Reading the interface between a nanobody and a Streptomyces anti-sigma factor antagonist

The surface this nanobody covers on its target, an anti-sigma factor antagonist from Streptomyces, is made of helices and neighbouring loops, with hydrophobic side chains lying among polar and charged ones. All structures and outcomes here come from computation rather than experiment.

The target sequence is MTGNRPDPEGHTELDVRTGRPTPDSRLITVSGELDRGTRDRFDRVARAVLAERPATVLVELSGTGFIDSSGLTSLINAYRTALQTGVRLALVAPSEPVARILALTGIDQVIDSYPTSGAALHA

The starting nanobody is EVQLLESGGGLVQPGGSLRLSCAASGFTFSDSVMSWVRQAPGKGPEWVSGIFPDPPKTYYADSVKGRFTISRDNSKNTLYLQMNSLRAEDTAVYYCARFIPSRSGGSEFGLYRGQGTLVTVSS

Modelled complex:
């Protein structure tokens, strides 16, 4: 069984994958809808990645088409955990609807966002 | 029916303090990302501060950081903004706002806000 196989019942609205673009960084790629019903999957992955205390964690949001207040809470919780443990956390390529939500809520003034993982890593 | 009712505005001298309140009803306040937005005469809206529901984590625009404190009391469905060291440029109508996500990007996408309360900072 691989972690990439779709749920056989077709119930999941969120895909969360991890990568290691450099030895000192981790990438969390989030696809689908990040909301009250799906945030637990993101929260578990983010907790595990942050526990490794890499120098940098990138949260890639190009495939995230929707986020609600619960999903925003998950992002800010991950960000604050990163601050408390010395990890730099940044967002990568938020989709146009998500970028608008980040601006409306002011989160884009708190969490740095970049158009690509490369830009985020060289910052 | 969603209702947000701001209060506590008034006339104050530079360097003074005010505390704004927002009584909320018609939605699950304890689960909502809440914010304060202000609109100065002849200008567009400006995001001021936000607060997440659980745990209540706060964030601020650079222009108010260190002077303003956002807080919430979930048992009273009330949002607060303590404003210290007020300046003339803080003069605005202040709105309590609830983030309203929309999957389709329709008219509910964005911030729902109340009628506002006027803060005038003048000698």

Each design is compared with its parent, the best design so far. Mutated residues belong to the binder, and the residues they touch belong to the target.

The first design has leucine in place of Phe52, asparagine in place of Tyr59 and isoleucine in place of Leu111. In CDR2, Phe52 rests against Leu72, Thr73, Ile76 and Ile107, while Tyr59 touches Ile107 and Val110 and hydrogen-bonds to the Thr105 backbone. Leu111, in CDR3, grazes Leu104. Is this a predicted downgrade? Yes, and no reliable pose emerges. Losing two aromatic rings may be responsible, though the mutations are not separated.

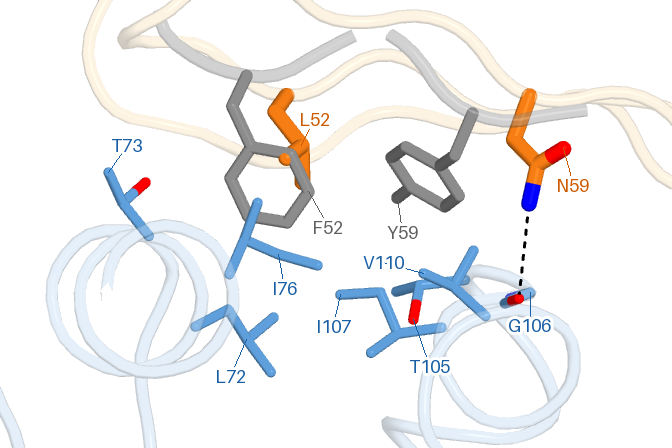
Leucine in place of Phe52 and asparagine in place of Tyr59 near target Leu72, Ile76 and Thr105, with old side chains gray, new ones orange and target residues blue. The close-ups each come from a single predicted structure, whose polar contacts are dashed; the text goes by what most predictions agree on, which may be fewer bonds.

Consider phenylalanine in place of Pro101, a CDR3 residue lying against Phe66 and Asp68. Does it raise, lower or preserve predicted binding? It lowers it, leaving the binder's placement uncertain. The loop, as it stands, may not accommodate the larger ring.

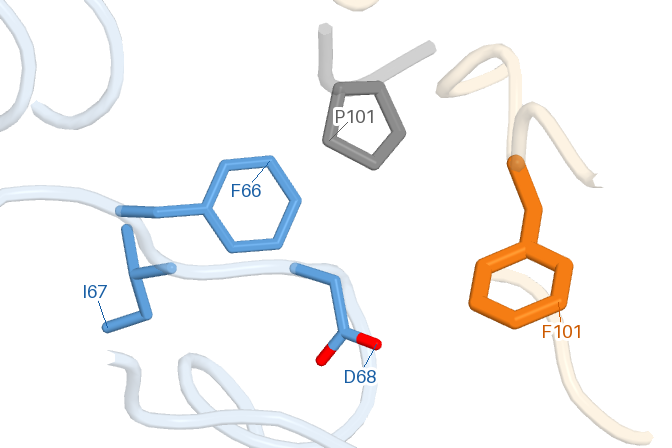
Phenylalanine in place of Pro101, laid onto the parent's pose near target Phe66, Ile67 and Asp68.

Phe109, also in CDR3, touches Arg100 and Ile101. Would a design with tryptophan in its place be expected to bind less well? No, about as well, and the parent stays. Tryptophan finds no steady partner and the binder's Phe99 loses Asp68, so these contacts may count for little here.

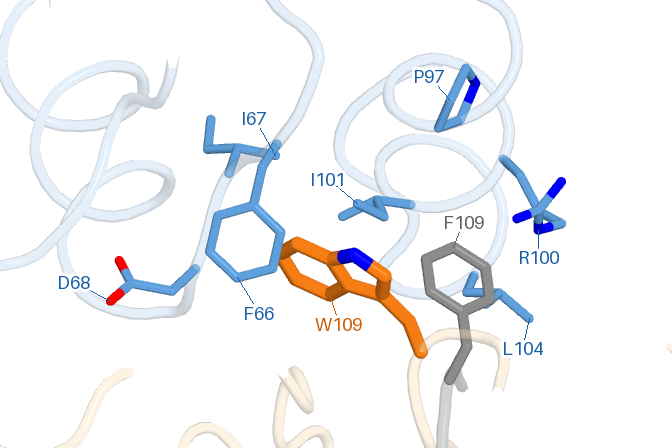
Tryptophan in place of Phe109, near target Phe66, Arg100 and Ile101.

The next design has asparagine in place of Lys57, glycine in place of Phe99 and leucine in place of Arg103. Lys57, in CDR2, hydrogen-bonds to Asn77 and lies against Arg80. In CDR3, Phe99 touches Asp68, Ser69, Leu72, Ile101 and Thr105, while Arg103 meets Phe66 and forms salt bridges with Glu33 and Asp35. Does the modelled grip weaken or strengthen? It weakens, with no dependable pose. Lost packing and lost charge pairing could both contribute.

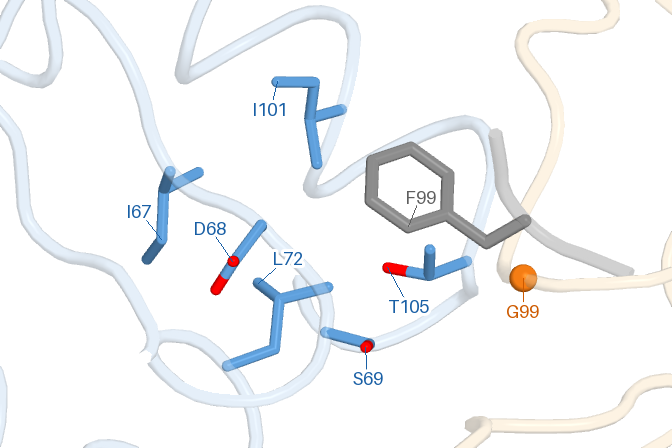
Glycine in place of Phe99, laid onto the parent's pose near target Leu72, Ile101 and Thr105.

Now take isoleucine in place of Val33, which touches Ser69 from CDR1, with arginine in place of Phe99, whose partners include Leu72 and Ile101. Should we expect a downgrade? Yes, and the pose is unresolved. A charge among hydrophobic residues is a plausible cause, but isoleucine may share the blame.

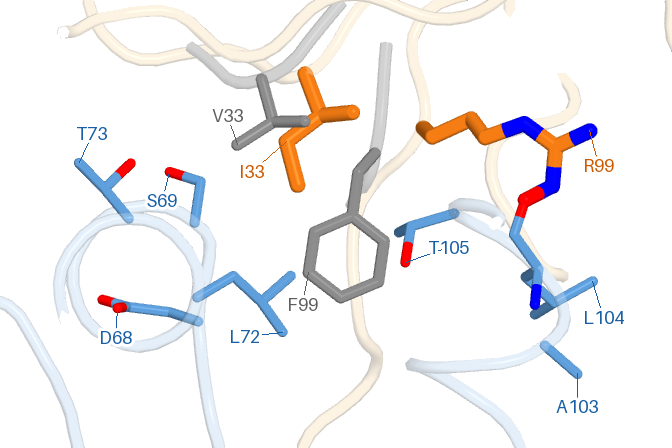
Arginine in place of Phe99 and isoleucine in place of Val33, near target Ser69, Leu72 and Thr105.

Consider serine in place of Phe52, the ring against Leu72, Thr73, Ile76 and Ile107. Does predicted binding rise, fall or hold? It falls, and the binder has no clear placement. Small, polar serine probably cannot cover this largely hydrophobic patch.

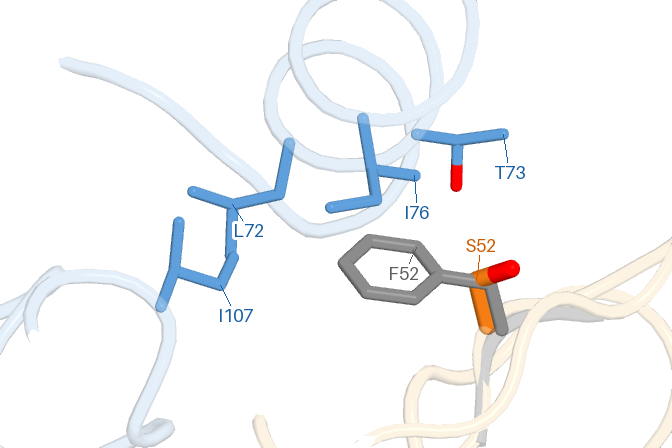
Serine in place of Phe52, laid onto the parent's pose near target Leu72, Thr73, Ile76 and Ile107.

Pro56, in CDR2, has no lasting contact with the target. Would serine in its place be predicted to bind less well? No, better, and this design becomes the parent. Serine makes no lasting contact either, so the contacts do not explain the gain.

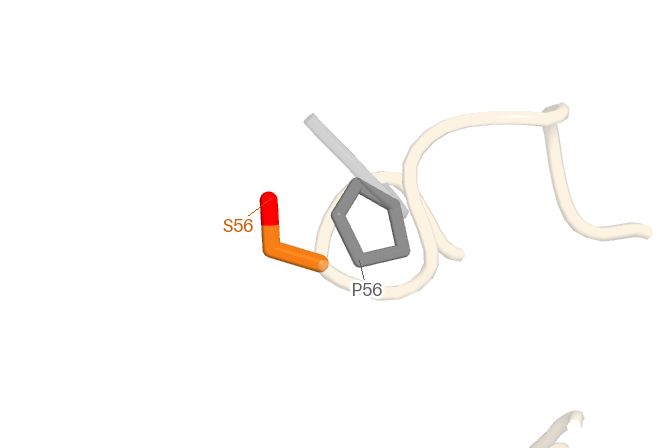
Serine in place of Pro56, with no target residue close enough to draw.

Does leucine in place of Arg103, the partner of Glu33, Asp35 and Phe66, weaken or strengthen the modelled grip on its own? It weakens it greatly, and no trustworthy pose remains. Leucine cannot pair with the acidic residues, which likely accounts for the loss.

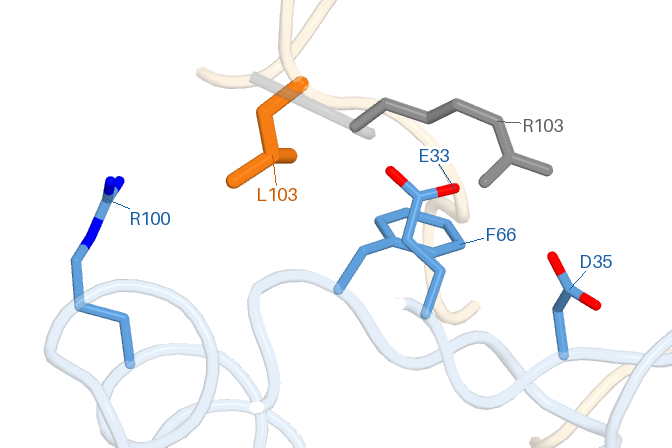
Leucine in place of Arg103, laid onto the parent's pose near target Glu33, Asp35 and Phe66.

Is asparagine in place of Val33, beside the target's Ser69, a predicted downgrade? Yes, a large one, with no settled pose. A polar amide may be costly to bury where valine sits.

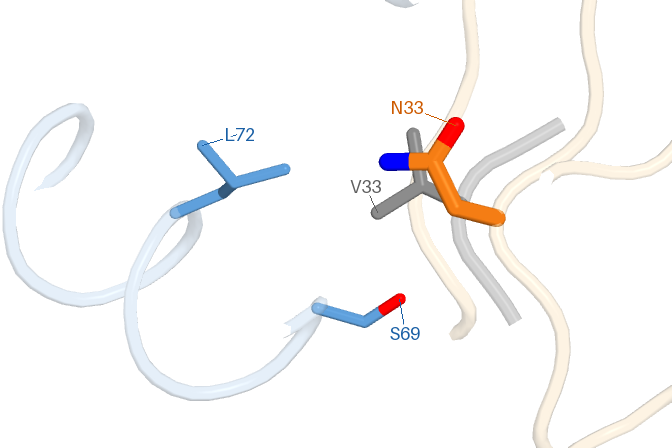
Asparagine in place of Val33, near target Ser69 and Leu72.

Consider phenylalanine in place of Pro101 together with tyrosine in place of Phe109. In the parent, the proline touches Phe66 and Asp68, and Phe109 touches Arg100, Ile101 and Leu104. Does the pair raise, lower or preserve predicted binding? It raises it, and both are carried forward. Phe101 spreads across Phe66, Ile67, Asp68, Ser69 and Leu72, Tyr109 meets Pro97, Arg100 and Ile101, and the binder's Phe99 trades Leu72 for Leu104. Since Phe101 alone fares worse in the starting design, its value seems to depend on context, perhaps on Tyr109, Ser56 or both.

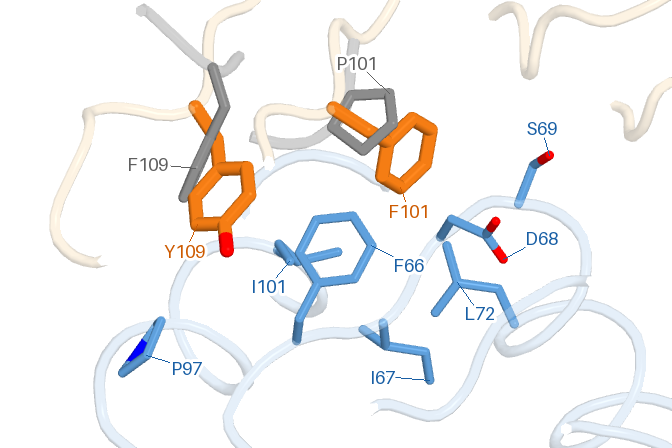
Phenylalanine in place of Pro101 and tyrosine in place of Phe109, near target Phe66, Leu72, Pro97 and Ile101.

Lys57 hydrogen-bonds to Asn77 and sits near Arg80. Would a design with leucine in its place be expected to bind less well? No, better, and it becomes the parent. Leucine lies against Arg80, and relief from the repulsion between positive charges probably outweighs the lost hydrogen bond.

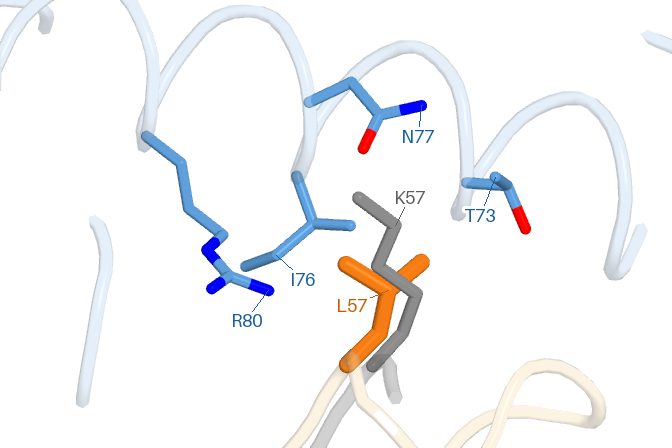
Leucine in place of Lys57, near target Ile76, Asn77 and Arg80.

Next come serine in place of Thr58, phenylalanine in place of Ser102 and leucine in place of Arg103. Thr58 in CDR2 brushes Arg80, Ser102 in CDR3 brushes Phe66, and Arg103 holds Glu33, Asp35 and Phe66. Does the modelled grip weaken or strengthen? It weakens. The Ser58 backbone hydrogen-bonds to Arg80, Phe102 only skims Phe66, and Leu103 keeps Phe66 but has no salt bridges. Their loss is the likeliest cause, given how Leu103 fares alone.

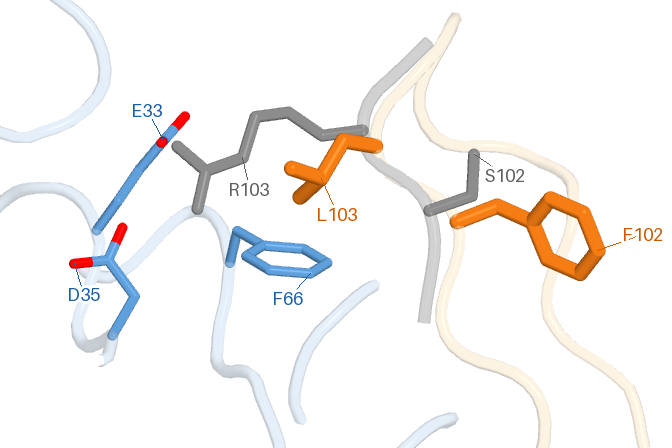
Leucine in place of Arg103 and phenylalanine in place of Ser102, near target Glu33, Asp35 and Phe66.

Tyr59 hydrogen-bonds to the Thr105 backbone and lies along Gly106, Ile107 and Val110. Should arginine in its place count as a predicted downgrade? Yes, a severe one, without a credible pose. A flexible, charged chain probably substitutes poorly for a ring on this nonpolar surface.

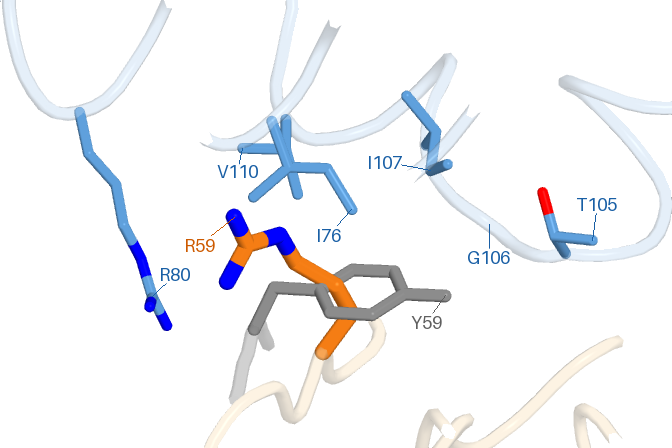
Arginine in place of Tyr59, near target Arg80, Thr105, Ile107 and Val110.

Consider leucine in place of Val33, isoleucine in place of Phe99 and aspartate in place of Ser107. Val33 touches Ser69, Phe99 touches Leu104 and Thr105, and Ser107 in CDR3 grazes Phe66. Does predicted binding rise, fall or hold? It rises greatly, and all three are kept. Leu33 and Ile99 both meet Thr105, while Asp107 has no steady partner. The binder's Phe101 now reaches the target's Ile101, and Tyr109 hydrogen-bonds to the target's Ile67 backbone. Repacking may seat CDR3 better, but no single mutation can take the credit.

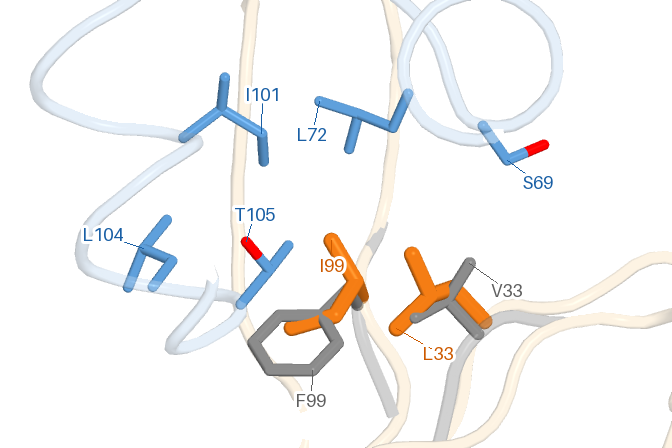
Isoleucine in place of Phe99 and leucine in place of Val33, near target Ser69, Leu104 and Thr105.

Phe101 now covers Ile67, Asp68, Ser69, Leu72 and Ile101. Would asparagine in its place be predicted to bind less well? Yes, less well. Asparagine touches Asp68 and hydrogen-bonds to the Ile67 backbone, and the binder's Ile99 gains the target's Ile101. These apparently fail to replace the ring's broad packing.

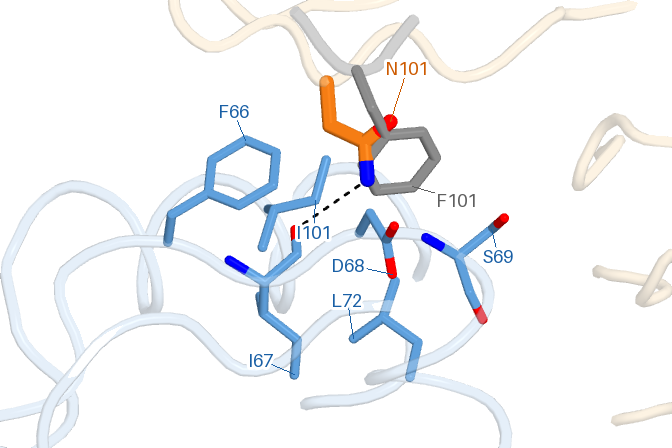
Asparagine in place of Phe101, near target Ile67, Asp68, Leu72 and Ile101.

Tyr59 hydrogen-bonds to the Thr105 backbone and touches Thr105, Gly106, Ile107 and Val110. Does phenylalanine in its place weaken or strengthen the modelled grip? It weakens it greatly. The ring now meets Ile76, Arg80 and Val110, while the binder's Phe52 picks up Ile107. Only a hydroxyl is removed, which suggests that its hydrogen bond anchors the ring.

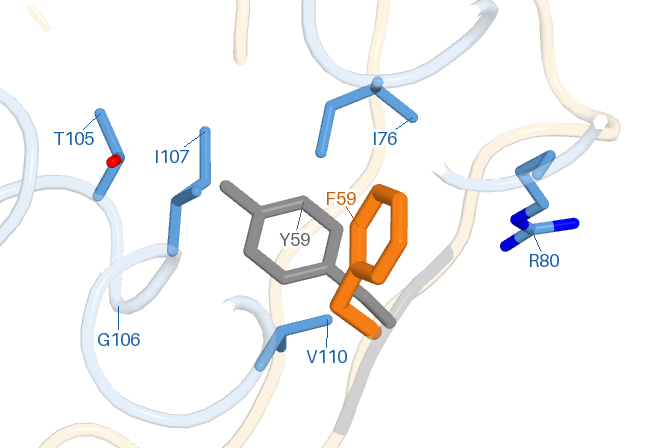
Phenylalanine in place of Tyr59, near target Ile76, Arg80, Thr105 and Val110.

The best design overall carries Leu33, Ser56, Leu57, Ile99, Phe101, Asp107 and Tyr109. It is predicted to bind far better than the start, with a confidently modelled interface.

Its sequence is EVQLLESGGGLVQPGGSLRLSCAASGFTFSDSLMSWVRQAPGKGPEWVSGIFPDPSLTYYADSVKGRFTISRDNSKNTLYLQMNSLRAEDTAVYYCARIIFSRSGGDEYGLYRGQGTLVTVSS

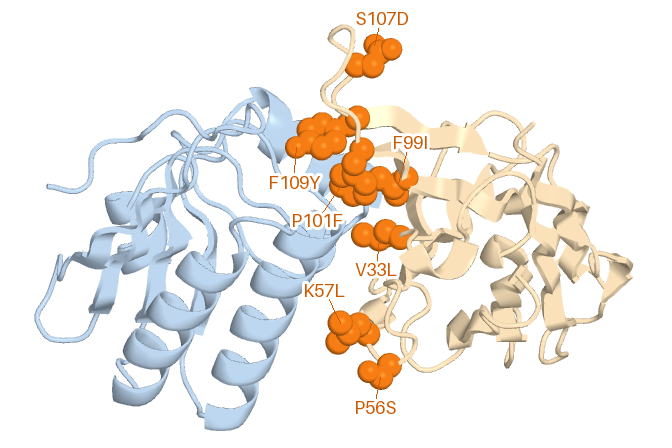
The whole final complex, with the target pale blue, the binder pale orange and side chains that differ from the start as orange spheres.

The predictions favor a binder with tyrosine at 59 to bond to the target's Thr105 backbone and arginine at 103 to pair with its Glu33 and Asp35. They favor phenylalanine at 52 over the target's Leu72 and Ile76, and phenylalanine at 101 in a design that also has tyrosine at 109 and serine at 56. Leucine at 33 and isoleucine at 99, introduced alongside aspartate at 107, join the binder's unchanged framework Trp47 around the target's Thr105. At 57, near the target's Arg80, leucine is preferred to lysine. The predictions argue against removing the hydroxyl at 59 or the charge at 103, and against small polar side chains at 33, 52 or 101.